Scientist: The target is a BetI-type transcriptional repressor C-terminal domain-containing protein from Mycobacteroides chelonae: MNGNYWVSLVDQDRDSVLLFFEFCLNAARGTIARTEVAQELDMTRKSIATLLLRAGARLNQPLHAPPDELASVILALCSGYDLQQLVEPQSISPDVFISTLARFVERI

The starting binder is a nanobody: QVQLVESGGGLVQPRGSLRLSCAASGFTLSLYRNSWYRQAPGKEREMVSTIRPRDGSTNYSDSVKGRFTISRDNAKNTVYLHMNSLKPEDTAVYYCNAKFYRVSPWGQGTQVTVSS

Here is the predicted structure of the unmutated complex.
């Protein structure tokens, strides 16, 4: 459920990834309001933080850092992966990315 | 709190019409790609229609093209599915979906039943 949620959409949802980066660049350039994109990024981080808290509770292991900060790191990894996949499809195996991300989540 | 709430489903005669509504709260729907999906008993969930963020361009599955229309009212933060010329084959639970990057909230669905 959780790992497949973050990666299973990349190939089917290239359009959504492209739209995301277009929104981010437009916000950075000032052609749309930064606050609109920042609000949606915050919602994305909260969704990730909720998953981290559920995983920690299920394993009876408290997170080593605030969930919001951990979520920001995970989002950065996903965004970097997505950007590379837009330019060089299959340059990084989805299986390698998912397993590596899972190990990061397990250590936190 | 992020929420999508569908409404407008019901029992309708063949060749009838219905309008489904999907009201969003906790986020700005127009920044999202908005979609209607449906799932008939014993079948996989299938895409019905999409409307893209900002420019509002639309797409439809072949099975509904010409009969269904998706629209968005940004002021009401709501997406609609106008369904005309309904057939028994359109019987399904209809789900609203929004997609922004890796976040994809779903509604709980609304039942549409077309009977003879």
């Amino acid at each position: 459920m959780n790992g497949n949620y973050w990666v299973s959409l990349v190939d089917q949802d290239r359009d959504s990834v492209l739209l995301f980066f277009e929104f981010c660049l437009n916000a950075a350039r000032g052609t749309i309001a930064r606050t609109e994109v920042a609000q949606e990024l915050d919602m994305t981080r909260k969704s990730i933080a909720t998953l981290l808290l559920r995983a920690g509770a299920r394993l009876n292991q408290p997170l080593h850092a605030p969930p919001d900060e951990l979520a920001s790191v995970i989002l950065a990894l996903c965004s970097g992966y997505d950007l590379q996949q837009l330019v060089e499809p299959q340059s990084i195996s989805p299986d390698v990315f998912i397993s590596t991300l899972a190990r990061f989540v397990e250590r936190i | 709190q992020v929420q999508l709430v569908e409404s407008g489903g019901g029992l309708v005669q063949p060749r009838g019409s219905l309008r489904l509504s999907c009201a969003a709260s906790g986020f700005t729907l127009s920044l999202y790609r908005n979609s209607w999906y449906r799932q008939a008993p014993g079948k996989e969930r299938e895409m019905v229609s999409t409307i893209r963020p900002r420019d509002g361009s639309t797409n439809y599955s072949d099975s509904v093209k010409g009969r269904f229309t998706i629209s968005r009212d940004n002021a009401k933060n709501t997406v609609y599915l106008h369904m005309n010329s309904l057939k028994p084959e359109d019987t399904a639970v209809y789900y609203c979906n929004a997609k922004f990057y890796r976040v994809s909230p779903w509604g709980q669905g609304t039942q549409v039943t077309v009977s003879s």

Numbering runs sequentially along each chain, without an antibody scheme. What is the site like?

Colleague: It is mostly helical, with hydrophobic target residues such as Leu19, Phe20, Phe23 and Leu75 alongside acidic Asp13, Asp15, Glu36, Glu40 and Asp82. All three binder CDR loops reach it. The structures and binding effects alike are computed, not measured.

Scientist: Binder Arg54, in CDR2, rests against target Phe23. True or false: Arg54→Phe weakens binding.

Colleague: False; predicted binding barely shifts. The ring keeps target Phe23 and adds Ile32, apparently to little benefit. The starting design remains the reference, our best so far.

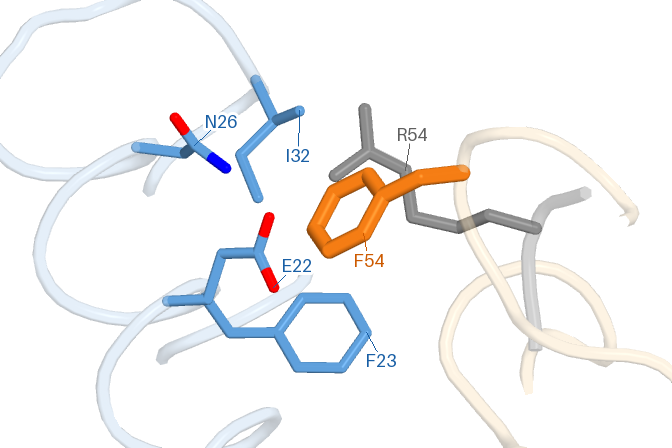
Arg54→Phe near target Phe23 and Ile32, with the old side chain gray, the new one orange and target residues blue. Dashes in these pictures mark polar contacts in a single prediction; some don't hold up in repeat predictions, and the text doesn't count them.

Scientist: In CDR3, Tyr101 touches target Val17, Phe20 and Leu75 and hydrogen-bonds to Ser79 and Asp82. Should Tyr101→Glu go into affinity maturation?

Colleague: No; it is predicted to undermine binding severely. No reliable bound arrangement emerges, plausibly because a negative charge replaces the ring among hydrophobic residues and beside target Asp82.

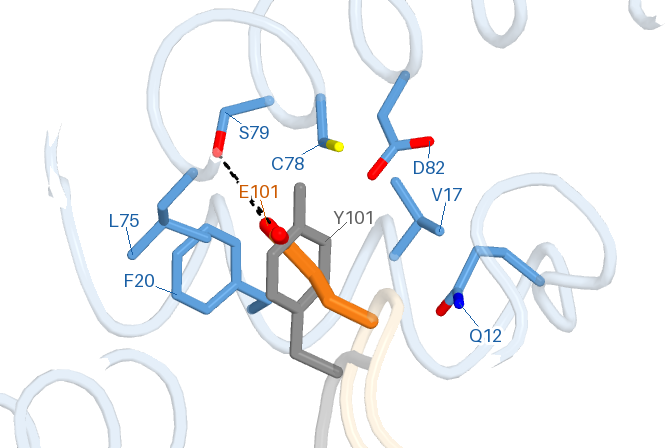
Tyr101→Glu near target Phe20, Leu75 and Asp82.

Scientist: CDR1's Leu31 lies against target Glu36 and Glu40, and CDR3's Val103 against target Thr44. How would binding shift with Leu31→Glu + Val103→Pro?

Colleague: It is expected to weaken greatly, with no convincing placement on the target. Glutamate may repel those acids and proline may distort CDR3, but this variant cannot separate the two.

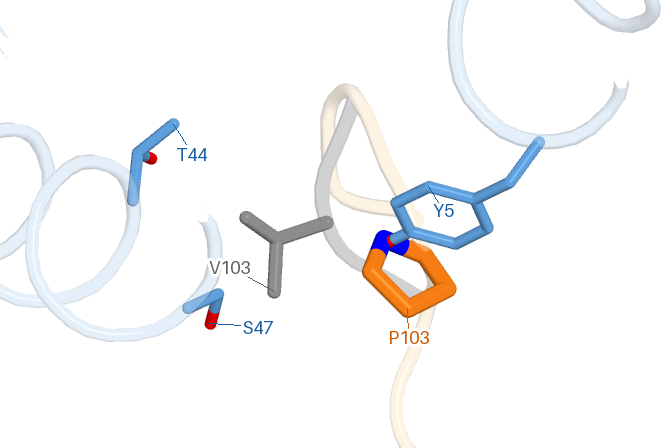
Val103→Pro, overlaid on the reference pose, near target Tyr5, Thr44 and Ser47.

Scientist: True or false: Tyr101→Ala, removing the ring that meets target Phe20, Leu75 and Asp82, makes a weaker binder.

Colleague: True, far weaker in the prediction, and the complex becomes uncertain. Alanine adds no charge, so losing tyrosine's packing and hydrogen bonds seems damaging enough alone.

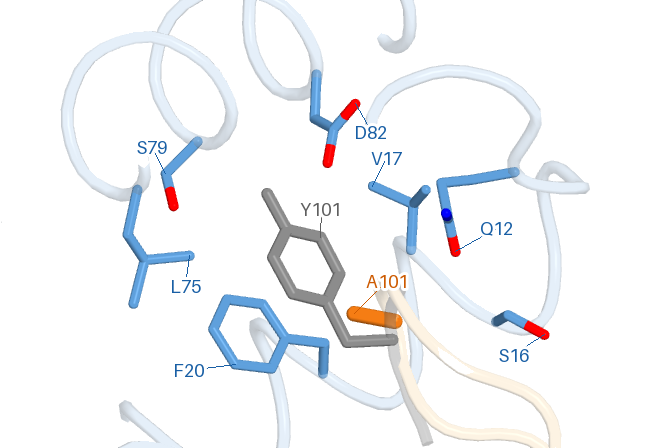
Tyr101→Ala near target Phe20, Leu75 and Asp82.

Scientist: CDR1's Arg33 forms salt bridges with target Asp13 and Asp15. Does Arg33→Tyr belong in a maturation round?

Colleague: It's optional; modelled binding seems unaffected. Tyrosine hydrogen-bonds to target Asp15 and touches Ser16 and Leu19, perhaps offsetting the lost bridges. The reference keeps arginine.

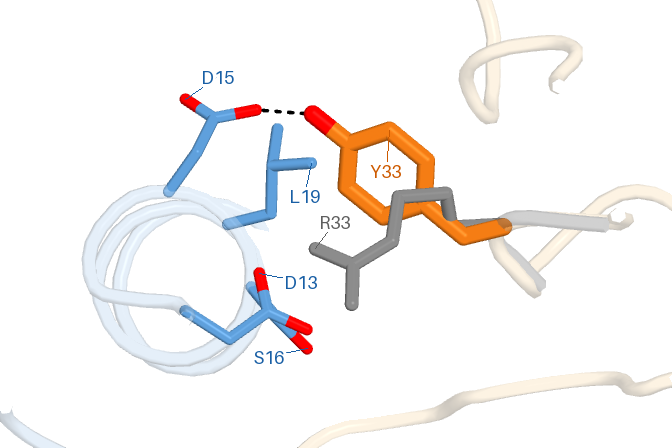
Arg33→Tyr near target Asp13, Asp15, Ser16 and Leu19.

Scientist: Gly56 in CDR2 has no consistent contact with the target. What would Gly56→Asp do to binding?

Colleague: It is predicted to strengthen it, and this variant becomes the reference. Aspartate has no consistent contact either. Binder Leu31 gains target Phe23 while binder Tyr101 loses target Val17, but these shifts don't explain the gain.

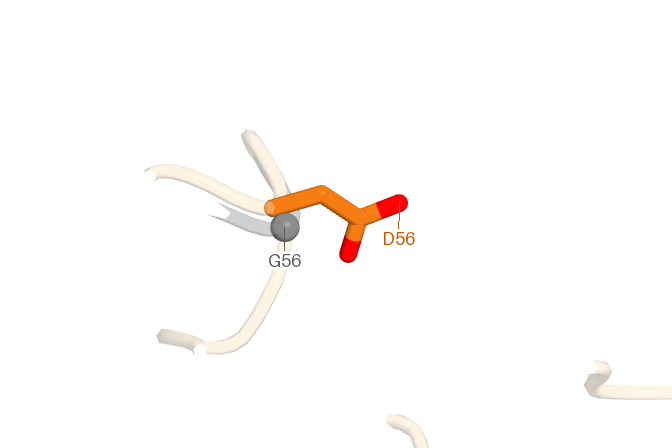
Gly56→Asp, with no target residue near enough to draw.

Scientist: CDR1's Tyr32 leans on target Glu40 and hydrogen-bonds to it. True or false: Tyr32→Asp weakens binding.

Colleague: False; computed binding hardly moves, and the reference stands. Aspartate sits near the like charge of target Glu40, and both salt bridges to target Asp15 disappear. New contacts may compensate, including a bridge from binder Arg54 to target Glu22.

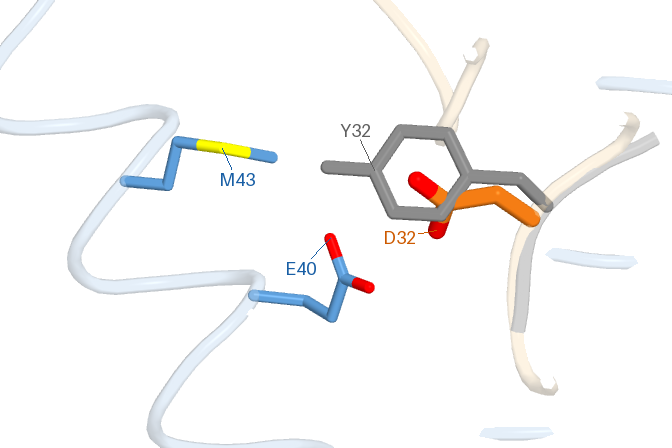
Tyr32→Asp near target Glu40 and Met43.

Scientist: Binder Tyr101 still meets target Phe20, Leu75, Ser79 and Asp82. Should maturation include Tyr101→Trp?

Colleague: It's optional, since predicted binding is similar; tyrosine stays. Tryptophan contacts target Val17, Phe20, Leu41 and Leu75, among others, and still hydrogen-bonds to Asp82. Set against glutamate and alanine, it suggests this spot suits a large aromatic that can donate a hydrogen bond.

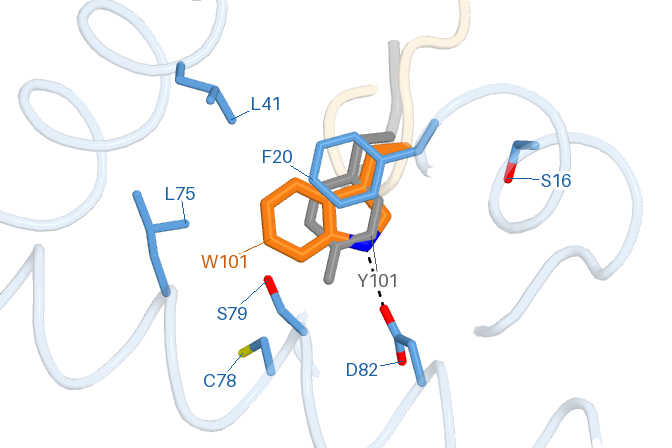
Tyr101→Trp near target Phe20, Leu41, Leu75 and Asp82.

Scientist: How would binding respond to Tyr32→Trp, at the tyrosine that hydrogen-bonds to target Glu40?

Colleague: No real shift is expected, so the reference holds. Tryptophan reproduces both the packing and the hydrogen bond, probably making it an even trade.

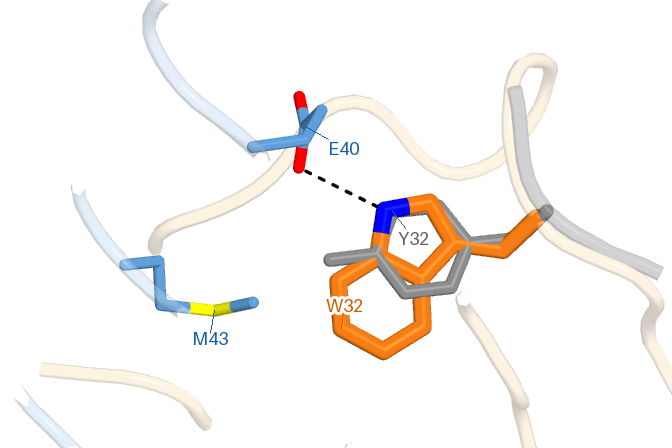
Tyr32→Trp near target Glu40 and Met43.

Scientist: CDR2's Pro53 sits against target Leu19 and Phe23. True or false: Pro53→Ala costs affinity.

Colleague: False; predicted affinity is about level, and proline stays. Alanine retains only target Phe23, but binder Arg54 picks up target Leu19 and Glu22, which may cover the loss.

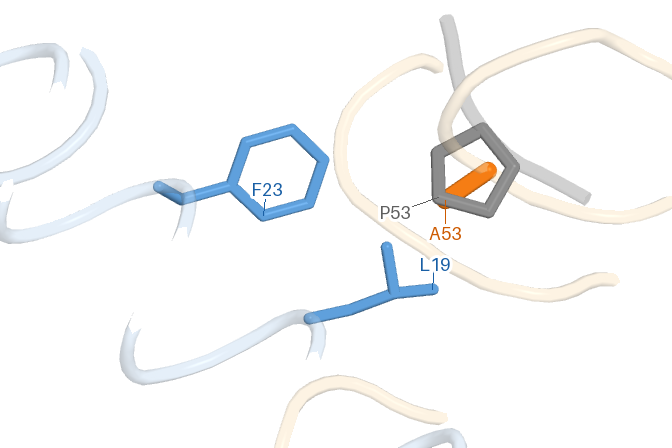
Pro53→Ala near target Leu19 and Phe23.

Scientist: Should Tyr32→Arg, again replacing the hydrogen-bond partner of target Glu40, go into maturation?

Colleague: Yes; it boosts predicted binding and gives the new reference. Arginine forms a salt bridge with target Glu40. Binder Ser30 also gains a hydrogen bond to target Glu36, and binder Lys99 a bridge to target Asp11. Opposite charge probably helps, although the tolerated aspartate shows that charge alone doesn't govern this position.

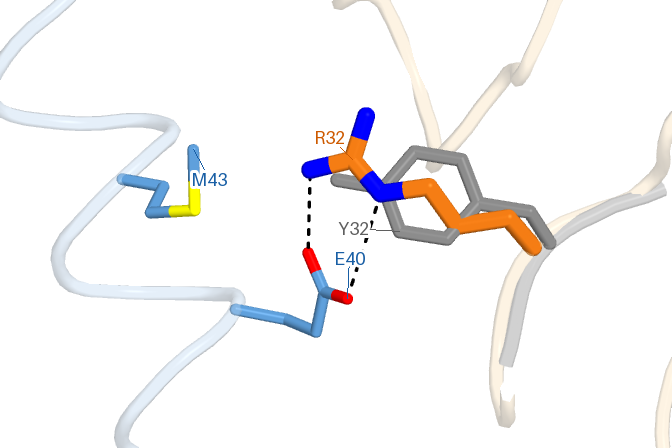
Tyr32→Arg near target Glu40 and Met43.

Scientist: In CDR3, Arg102 now bridges to target Asp82, touches Cys78 and hydrogen-bonds to the backbone of Ser8 and Leu9. Binder Val103 touches target Trp6, Val7 and Thr44. How would binding shift with Arg102→Tyr + Val103→Leu?

Colleague: It is expected to strengthen, and both mutations enter the reference. Tyrosine lies against target Leu9 and Cys78 and hydrogen-bonds to Asp82, while leucine meets target Met43 and Thr44. Better hydrophobic fit may outweigh the lost polar contacts, though neither mutation can be credited alone.

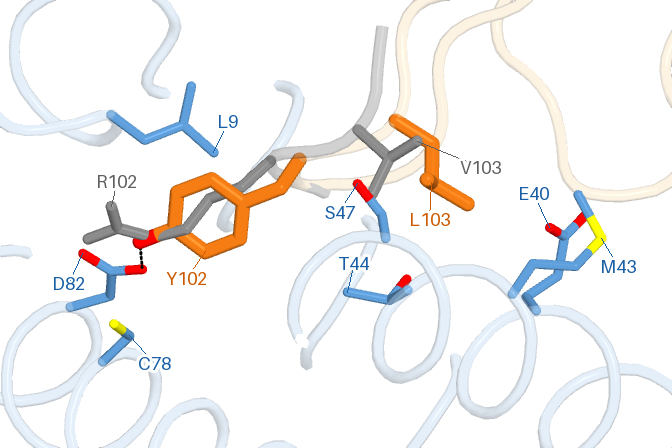
Arg102→Tyr + Val103→Leu near target Leu9, Met43, Thr44, Cys78 and Asp82.

Scientist: CDR3's Phe100 nestles against target Phe20, Phe23 and Glu40. True or false: Phe100→Lys weakens binding.

Colleague: True; predicted binding falls sharply, leaving no dependable pose. Lysine could in principle pair with target Glu40, but it probably cannot replace a ring beside two phenylalanines.

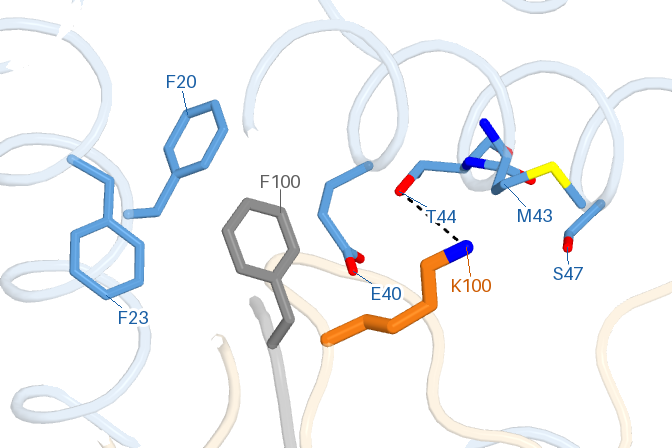
Phe100→Lys near target Phe20, Phe23 and Glu40.

Scientist: Binder Leu31 now touches target Phe23, Glu36, Val37 and Glu40. Is Leu31→Lys one for maturation?

Colleague: No; it badly undermines computed binding, and the binder's placement is unclear. Despite the nearby acids, leucine's nonpolar contact with target Phe23 and Val37 is likely what matters.

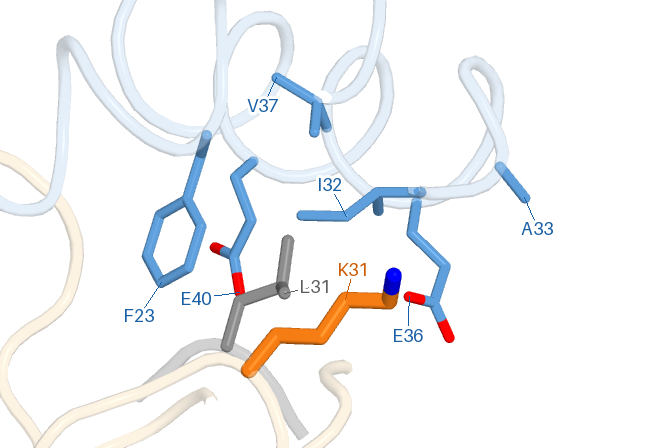
Leu31→Lys, overlaid on the reference pose, near target Phe23, Glu36, Val37 and Glu40.

Scientist: Binder Arg33 pairs with target Asp13 and Asp15 and touches Leu19, while binder Phe100 meets target Phe20, Phe23 and Glu40. What would Arg33→His + Phe100→Arg do?

Colleague: Binding is predicted to weaken greatly, with no trustworthy complex to inspect. The lysine result suggests that trading binder Phe100 for a charged residue could suffice, but histidine's share is unknown.

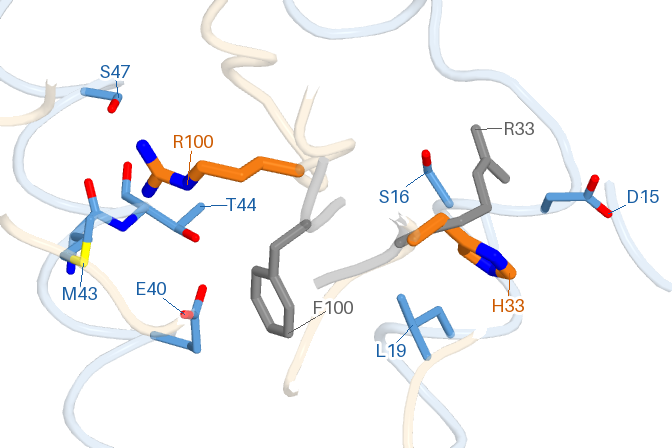
Arg33→His + Phe100→Arg near target Asp15, Leu19, Glu40 and Met43.

Scientist: True or false: Phe100→Val, replacing that same ring beside target Phe20 and Phe23, makes a weaker binder.

Colleague: True; the predicted loss is large, and no clear binding mode remains. Valine is nonpolar, so hydrophobicity alone seems insufficient without phenylalanine's reach or flat ring.

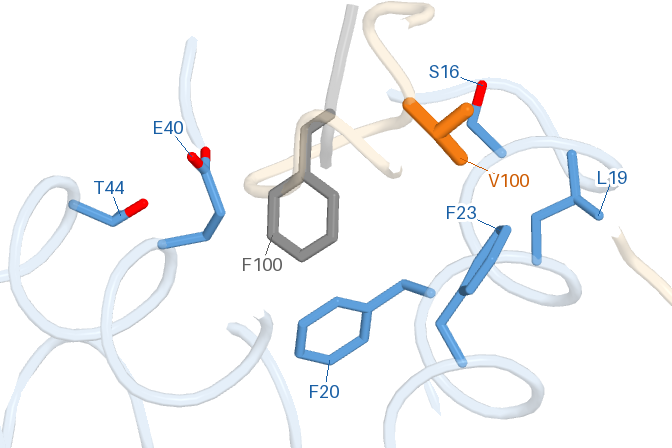
Phe100→Val near target Leu19, Phe20, Phe23 and Glu40.

Scientist: Which design comes out best overall?

Colleague: The one carrying Tyr32→Arg + Gly56→Asp + Arg102→Tyr + Val103→Leu. It is predicted to bind far better than the start, with a confidently modelled interface: QVQLVESGGGLVQPRGSLRLSCAASGFTLSLRRNSWYRQAPGKEREMVSTIRPRDDSTNYSDSVKGRFTISRDNAKNTVYLHMNSLKPEDTAVYYCNAKFYYLSPWGQGTQVTVSS

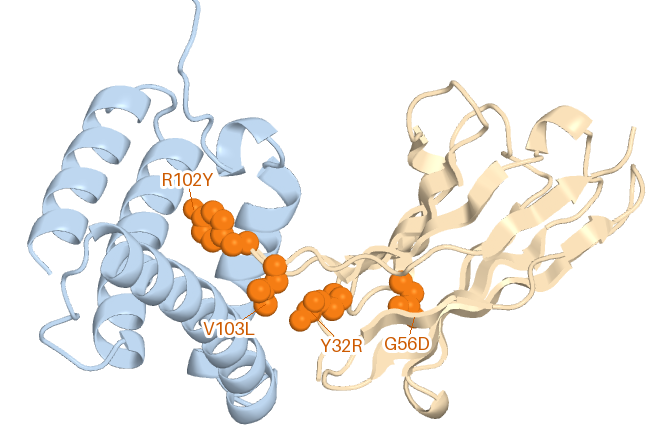
The final complex, with the target pale blue, the binder pale orange and side chains that differ from the start as orange spheres.

Scientist: So what does this target want from a binder?

Colleague: The predictions favor a hydrophobic center built on three binder positions: leucine at 31 against target Phe23 and Val37, phenylalanine at 100 against target Phe20 and Phe23, and tyrosine or tryptophan at 101, reaching target Leu75 and hydrogen-bonding to Asp82.

Around that center, they favor binder Arg32 opposite target Glu40, the binder pair Tyr102 and Leu103, and binder Asp56, whose benefit is unexplained. Binder positions 33, 53 and 54 each tolerate the one substitution tried there alone, without gain. The predictions argue against shrinking the aromatics at 100 and 101, or putting charge at 31, 100 or 101, even where a nearby target acid looks like an inviting partner.